The binder, a 114-residue nanobody, covered a surface of Bgt-51729 from Blumeria graminis made up of one face of a helix and a neighbouring strand. No structure or effect on binding described here was measured; all came from computational prediction.

Target sequence: MKFLGAASTGAITSLLLLVPAALGTQVYTCYRSQPLSKALIDDLARYATADQVYENDPGYGDRQVHKTHRFSKNKDATGSVDYLIQIVGPQNTIMVFEYSSHSWLECPLS

Starting binder: QVQLQESGGGLVQAGGSLRLSCAASGSISSINPMGWYRQAPGKQREFVAISIKDFYSYAGSVKGRFTISRDNAKNTVYLQMNSLEPEDTAVYYCNVIEGDEEYWGQGTQVTVSA

Modelled complex:
Amino acid sequence: MKFLGAASTGAITSLLLLVPAALGTQVYTCYRSQPLSKALIDDLARYATADQVYENDPGYGDRQVHKTHRFSKNKDATGSVDYLIQIVGPQNTIMVFEYSSHSWLECPLS
Amino acid sequence: QVQLQESGGGLVQAGGSLRLSCAASGSISSINPMGWYRQAPGKQREFVAISIKDFYSYAGSVKGRFTISRDNAKNTVYLQMNSLEPEDTAVYYCNVIEGDEEYWGQGTQVTVSA
């Protein structure tokens, strides 16, 4: 039991430790949009400001939202897709949201 | 090394329109942010608009009146400015970000008279 547990834990731990931080291939996956590259989001996050943090934003009052940036993409002749970047918490974590179905849906980083 | 040249500024009456152009001296990828900033006398330079790939954003004060567009084959970004107001008077600067480098033009004056 301990011997098998150590070997399995060691292999899993080694695999997790050896997973490279190949974060250059990371993307934000939104509900309707094609994946948004981390490089694109990092560039857009440079434009975030503190003066456009609103009560209707996701996580207002729960997460310490420092700054936001809103940007868009034309969808087709009928409209656009709207996005929100938040910079939150003590580590200045970037969160990305897509506006869909009358709400901000999170685009998780993976 | 990128050099930027703005053009299209001038004097216009309130309610009028202008189109600014900014040409880059080298090939600029669509993933490189290209955008517009402005600086009025006695104020800090402020963001106006950016274009990255097929994404765009605007400062709140110009949204609905200004349109950024881009011709990647010509390495040129444009700013169509409609419904101009005296408060839009400023020197307008083009910029591009390539890697860690930020490049700026010399600016073009826009003056909106009442």

Residues are numbered sequentially along each chain, not by an antibody scheme. The target's helix presented Leu40, Asp43, Leu44, Arg46 and Tyr47, while the strand ran from His69 to Asn74, with Leu36 and Tyr83 nearby. Each variant was built on and compared with the incumbent, the best design up to that point.

## Variant 1

The mutations were p.Pro33Ala/p.Ile52Ser/p.Tyr58Gln. Pro33 in CDR1 had rested on target Asp43 and Ile52 in CDR2 on Leu40 and Leu44, while Tyr58 had no steady contact. Predicted binding was greatly diminished, and no reliable binding mode emerged. Losing hydrophobic cover over the leucines may have contributed, but no mutation was isolated.

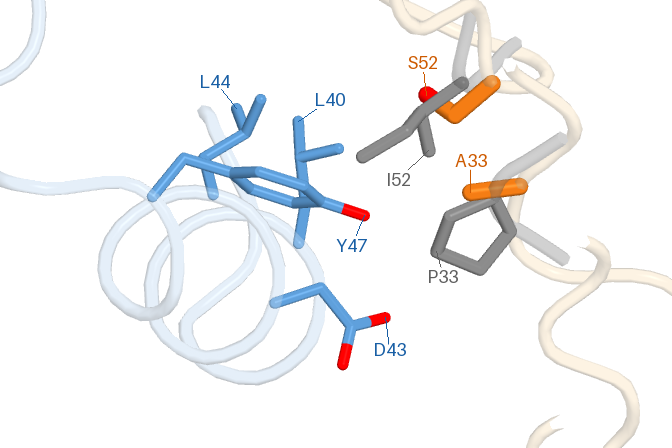
p.Ile52Ser/p.Pro33Ala laid onto the incumbent's pose near target Leu40, Asp43 and Leu44, with old side chains gray, new ones orange and target residues blue. These views use one predicted model apiece and draw its polar contacts as dashes; the discussion ignores those that don't recur across predictions.

## Variant 2

In p.Asp54Ser/p.Tyr56His/p.Gly99Ser, two CDR2 contacts were altered. Asp54 had formed a salt bridge with target Lys73. Tyr56 had lain along Ser72, Lys73 and Asn74, hydrogen-bonding to Asn74 and, backbone to backbone, to Ser72. Gly99 had no steady partner. The modelled interaction was far weaker than the incumbent's. The binder could not be placed confidently, and either CDR2 mutation might have been responsible.

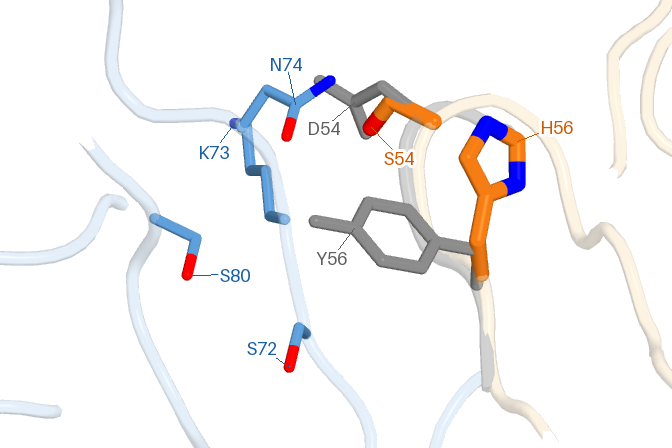
p.Tyr56His/p.Asp54Ser laid onto the incumbent's pose beside target Ser72, Lys73 and Asn74.

## Variant 3

Mutation p.Asp54Lys reversed the charge facing target Lys73. The predicted outcome for engagement was a large loss, without a dependable pose. An attraction had presumably become a repulsion between lysines.

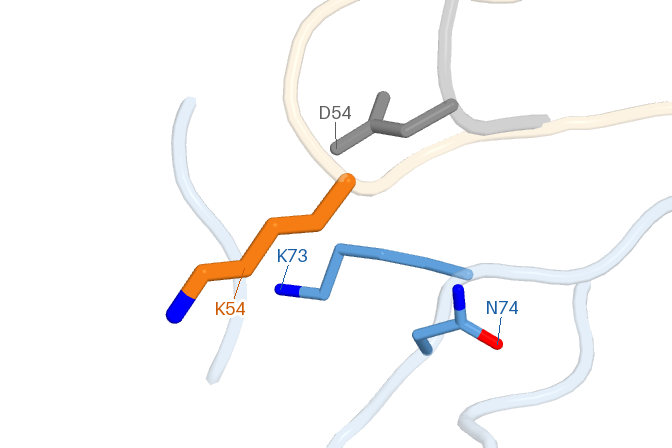
p.Asp54Lys near target Lys73 and Asn74.

## Variant 4

Mutation p.Tyr56Gln replaced the ring lying along target Ser72 to Asn74. Computed binding was sharply diminished, and the placement became uncertain. Glutamine can form hydrogen bonds, so polarity alone seemed insufficient here.

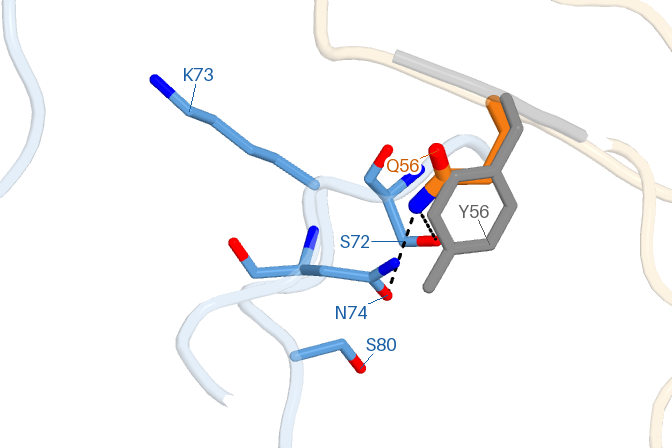
p.Tyr56Gln beside target Ser72, Lys73 and Asn74.

## Variant 5

Mutation p.Tyr56Leu put an aliphatic side chain in place of the same ring on the target strand. The binder's predicted interaction was much weaker, again without a settled pose. Hydrophobicity alone also seemed insufficient, suggesting that the site suited tyrosine's combination of flat ring and hydroxyl.

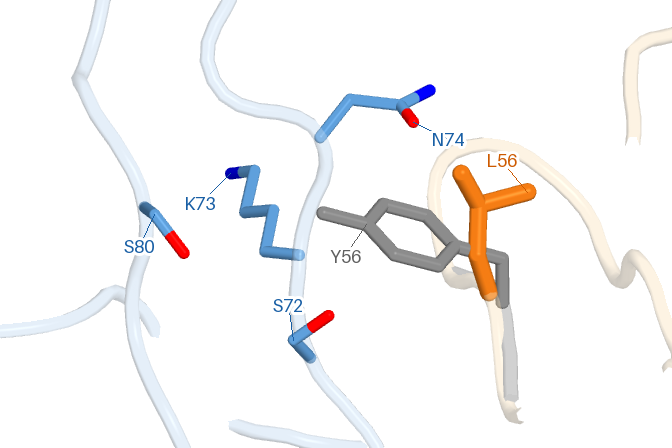
p.Tyr56Leu beside target Ser72, Lys73 and Asn74.

## Variant 6

Mutation p.Phe55Ser changed the CDR2 residue seated among target Leu36, Leu40, Phe71, Lys73 and Tyr83. The result was a large loss of modelled engagement, with no trustworthy complex. Serine probably left this mostly hydrophobic pocket unfilled.

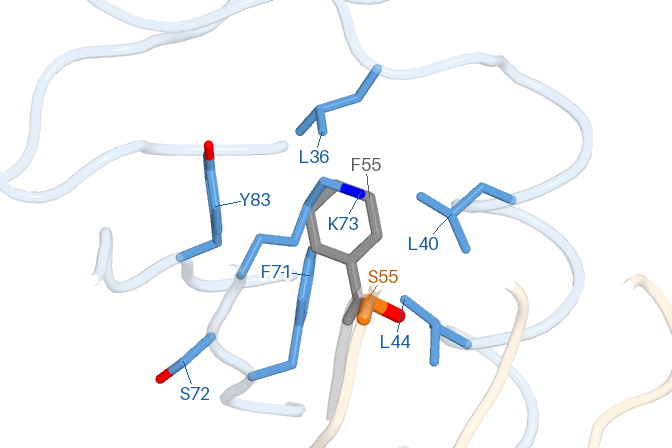
p.Phe55Ser among target Leu36, Leu40, Phe71, Lys73 and Tyr83.

## Variant 7

Mutation p.Asp54Met made the partner of target Lys73 neutral. Predicted binding was heavily diminished, and no pose was convincing. Because methionine brings no charge repulsion, the acid itself appeared to matter.

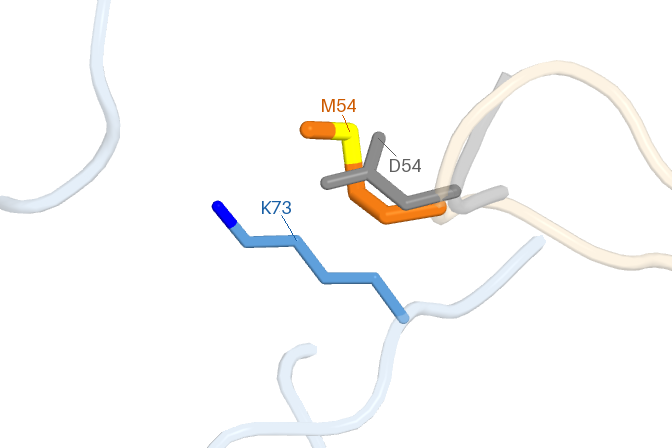
p.Asp54Met near target Lys73.

## Variant 8

The combination p.Gly35Thr/p.Asp54Glu/p.Phe55Tyr changed a CDR1 glycine without steady contacts, the acid paired with target Lys73 and the ring in the pocket. The computed interaction was stronger, and this variant became the incumbent.

Thr35 grazed target Tyr47, Glu54 lay against Lys73 without a modelled salt bridge, and Tyr55 kept the pocket contacts. Binder Ile50 gained contact with Leu44 and Ser57 packed against His69, while Pro33 left Asp43. Retaining an acid and an aromatic ring probably preserved the fit, but no single mutation could be credited.

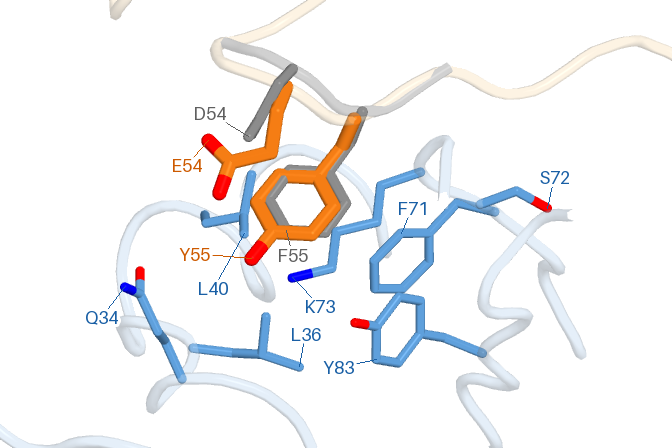
p.Phe55Tyr/p.Asp54Glu with target Leu36, Leu40, Phe71, Lys73 and Tyr83.

## Variant 9

The mutations p.Ile50Val/p.Ile52Met/p.Ser57Thr all fell in CDR2. Ile50 had touched target Leu44 and Tyr47, Ile52 had touched Leu40, and Ser57 had met His69 and Phe71, hydrogen-bonding to the former. The outcome for predicted engagement was a loss.

Val50 kept only Tyr47, Met52 spread onto Asp43 and Leu44, and Thr57 added a hydrogen bond to the Arg70 backbone. Binder Thr35 and Ile97 also gained contacts, although framework Phe47 lost target His69. These largely richer contacts did not explain the decline.

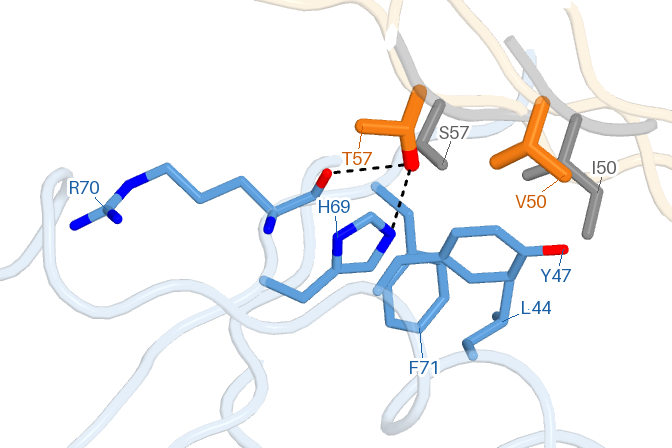
p.Ser57Thr/p.Ile50Val with target Leu44, Tyr47, His69, Arg70 and Phe71.

## Variant 10

In p.Ile52Arg/p.Tyr56Val/p.Ile97Val, the replaced residues had respectively touched target Leu40, lined Ser72 to Asn74 and, from CDR3, brushed Arg46. Modelled binding was greatly diminished, with no credible placement. Given the earlier results, removing Tyr56 may have sufficed, though a charge beside Leu40 could also have been costly.

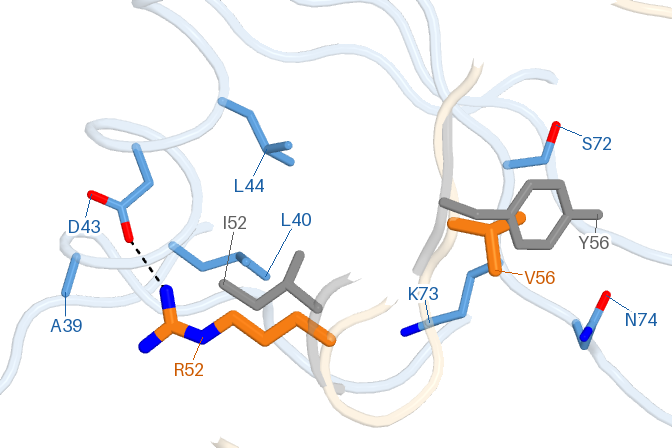
p.Tyr56Val/p.Ile52Arg near target Leu40, Leu44, Ser72, Lys73 and Asn74.

## Variant 11

Mutation p.Ser57Gly removed the side chain that met target His69 and Phe71. The predicted interaction was far weaker than the incumbent's. Gly57 only skimmed His69, Arg70 and Phe71, and the hydrogen bond to His69 disappeared. That loss, perhaps with added backbone flexibility, was the likely cause.

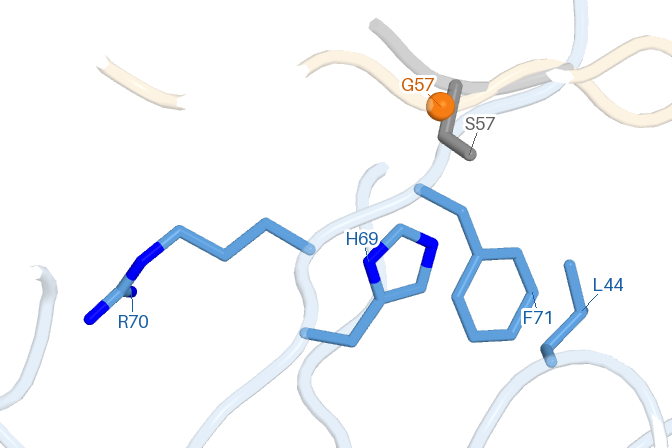
p.Ser57Gly beside target His69, Arg70 and Phe71.

## Variant 12

Mutation p.Ile50Ala shortened a side chain resting on target Leu44 and Tyr47. The computed outcome was an improvement, and the mutation was carried forward. Ala50 touched only Tyr47, but binder Thr35 now packed against that ring and hydrogen-bonded to it. The smaller residue may have let Tyr47 settle closer, although the same hydrogen bond had appeared in variant 9 without an overall gain.

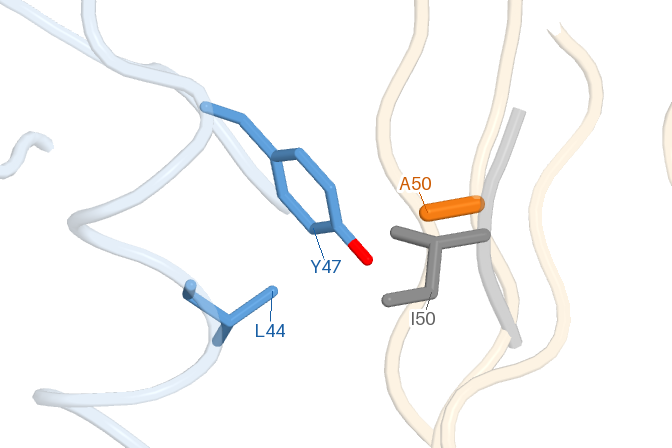
p.Ile50Ala with target Leu44 and Tyr47.

## Variant 13

Mutation p.Lys53Leu altered a CDR2 residue with no steady target contact. Predicted binding was enhanced, making this variant the incumbent. Leu53 had no steady contact either, so the interface offered no direct explanation. An effect on loop shape or local charge was possible.

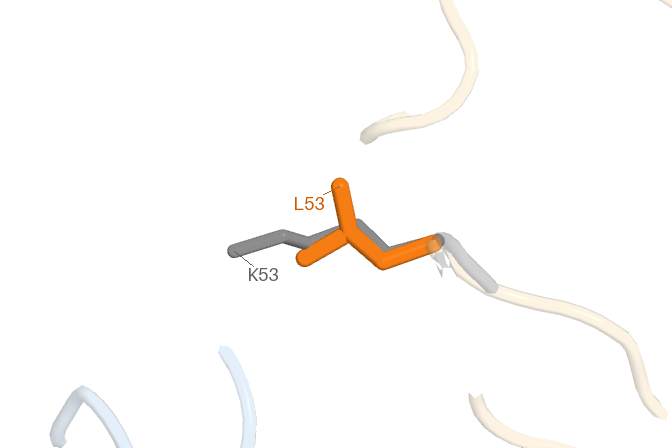
p.Lys53Leu, with no target residue close enough to be drawn.

## Variant 14

The set p.Thr35Gly/p.Glu54Asp/p.Tyr55Phe reversed variant 8, changing the residues that met target Tyr47, Lys73 and the pocket, respectively. The modelled interaction roughly matched that of the incumbent, which was retained.

Asp54 restored the salt bridge and Phe55 filled the pocket. Gly35 scarcely reached target Tyr47, but binder Pro33, Tyr37 and Ile97 closed onto it, while Ser57 lost its packing on His69. With Ala50 and Leu53 present, either set of residues evidently served.

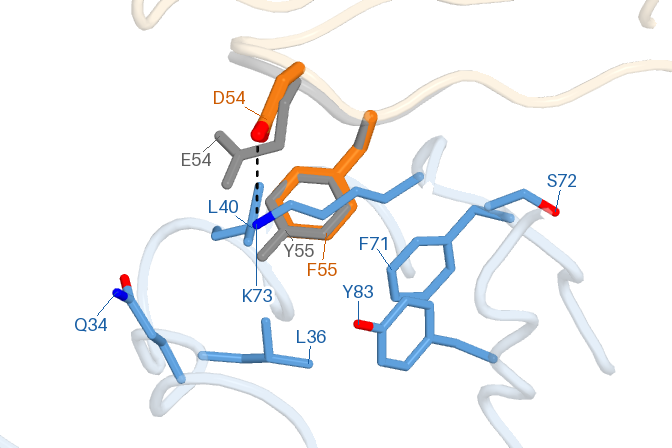
p.Tyr55Phe/p.Glu54Asp with target Leu36, Leu40, Phe71, Lys73 and Tyr83.

## Variant 15

Mutation p.Glu54His replaced the acid lying against target Lys73. The outcome was a loss in predicted engagement. His54 made only glancing contact with Ser72, Lys73 and Asn74. As with lysine and methionine, the missing negative charge was a likely reason.

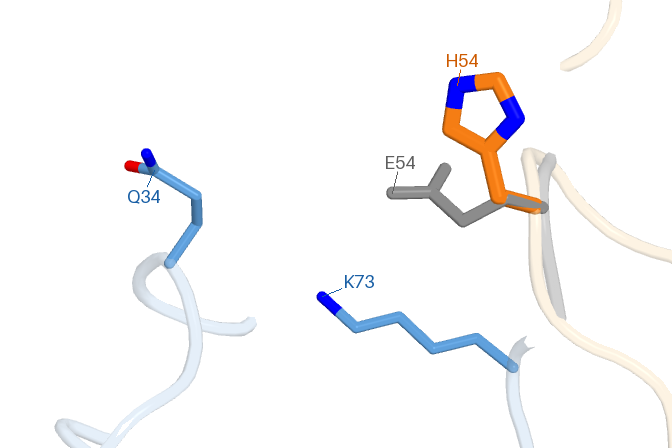
p.Glu54His near target Gln34 and Lys73.

## Variant 16

Mutation p.Pro33Tyr enlarged the residue that was again resting on target Asp43. Computed binding was diminished. Tyr33 kept that contact and added a hydrogen bond to Asp43, but binder Ile52 lost Leu40. The bulky ring may have traded hydrophobic packing for a less valuable polar contact.

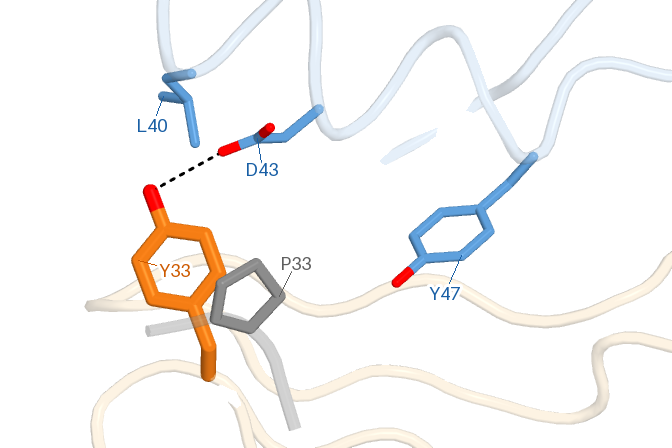
p.Pro33Tyr with target Leu40, Asp43 and Tyr47.

## Variant 17

In p.Pro33Ile/p.Ile52Leu/p.Tyr56Trp, the old residues had respectively touched target Asp43, the Leu40 and Leu44 pair, and Ser72 to Asn74. The predicted interaction was far weaker than the incumbent's.

Ile33 shifted to Tyr47 and Leu52 kept only Leu40. Trp56 retained the Ser72 backbone bond and reached Ser80, but lost the hydrogen bond to Asn74. Both helix and strand contacts changed, so the cause could not be assigned.

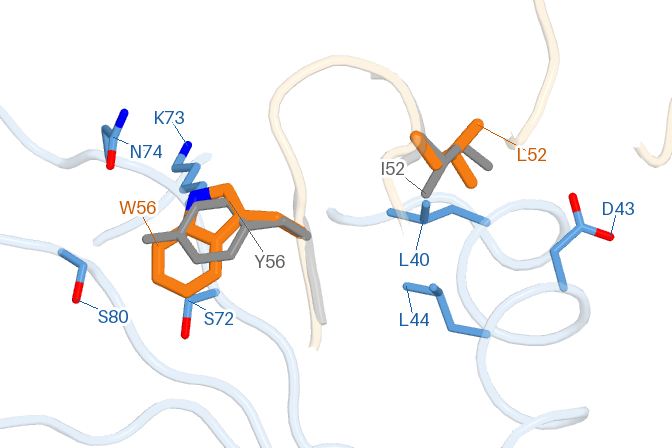
p.Tyr56Trp/p.Ile52Leu with target Leu40, Leu44, Ser72, Asn74 and Ser80.

## Final design and target preferences

The best design was variant 13, carrying p.Gly35Thr/p.Ile50Ala/p.Lys53Leu/p.Asp54Glu/p.Phe55Tyr. It was predicted to bind far better than the start, through a confidently modelled interface.

Final binder: QVQLQESGGGLVQAGGSLRLSCAASGSISSINPMTWYRQAPGKQREFVAASILEYYSYAGSVKGRFTISRDNAKNTVYLQMNSLEPEDTAVYYCNVIEGDEEYWGQGTQVTVSA

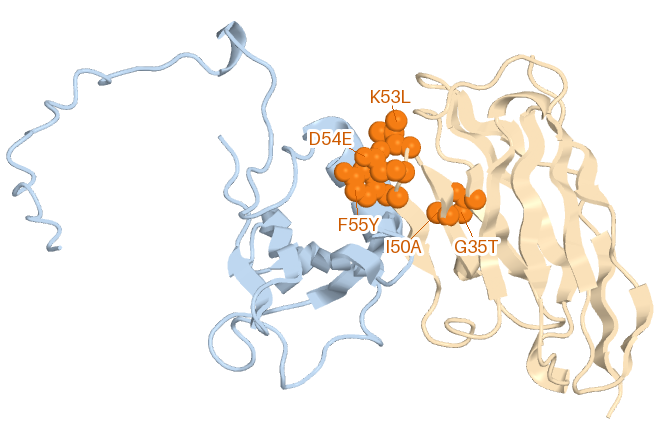
The final complex, with the target pale blue, the binder pale orange and side chains that differ from the start as orange spheres.

The predictions favored an interface carried by binder positions 54 to 57: aspartate or glutamate at 54 facing target Lys73, phenylalanine or tyrosine at 55 in the hydrophobic pocket, tyrosine at 56 along Ser72 to Asn74, and serine at 57 hydrogen-bonded to His69. Against the helix, they favored compact proline at 33 and alanine at 50. Isoleucine at 52 covered Leu40 and Leu44, though it was never changed alone. Leucine was preferred to lysine at 53 despite making no steady contact.

The predictions argued against non-acidic residues at 54, loss of the ring at 55, replacement of Tyr56, glycine at 57 and tyrosine at 33. Added hydrogen bonds did not by themselves ensure better predicted binding.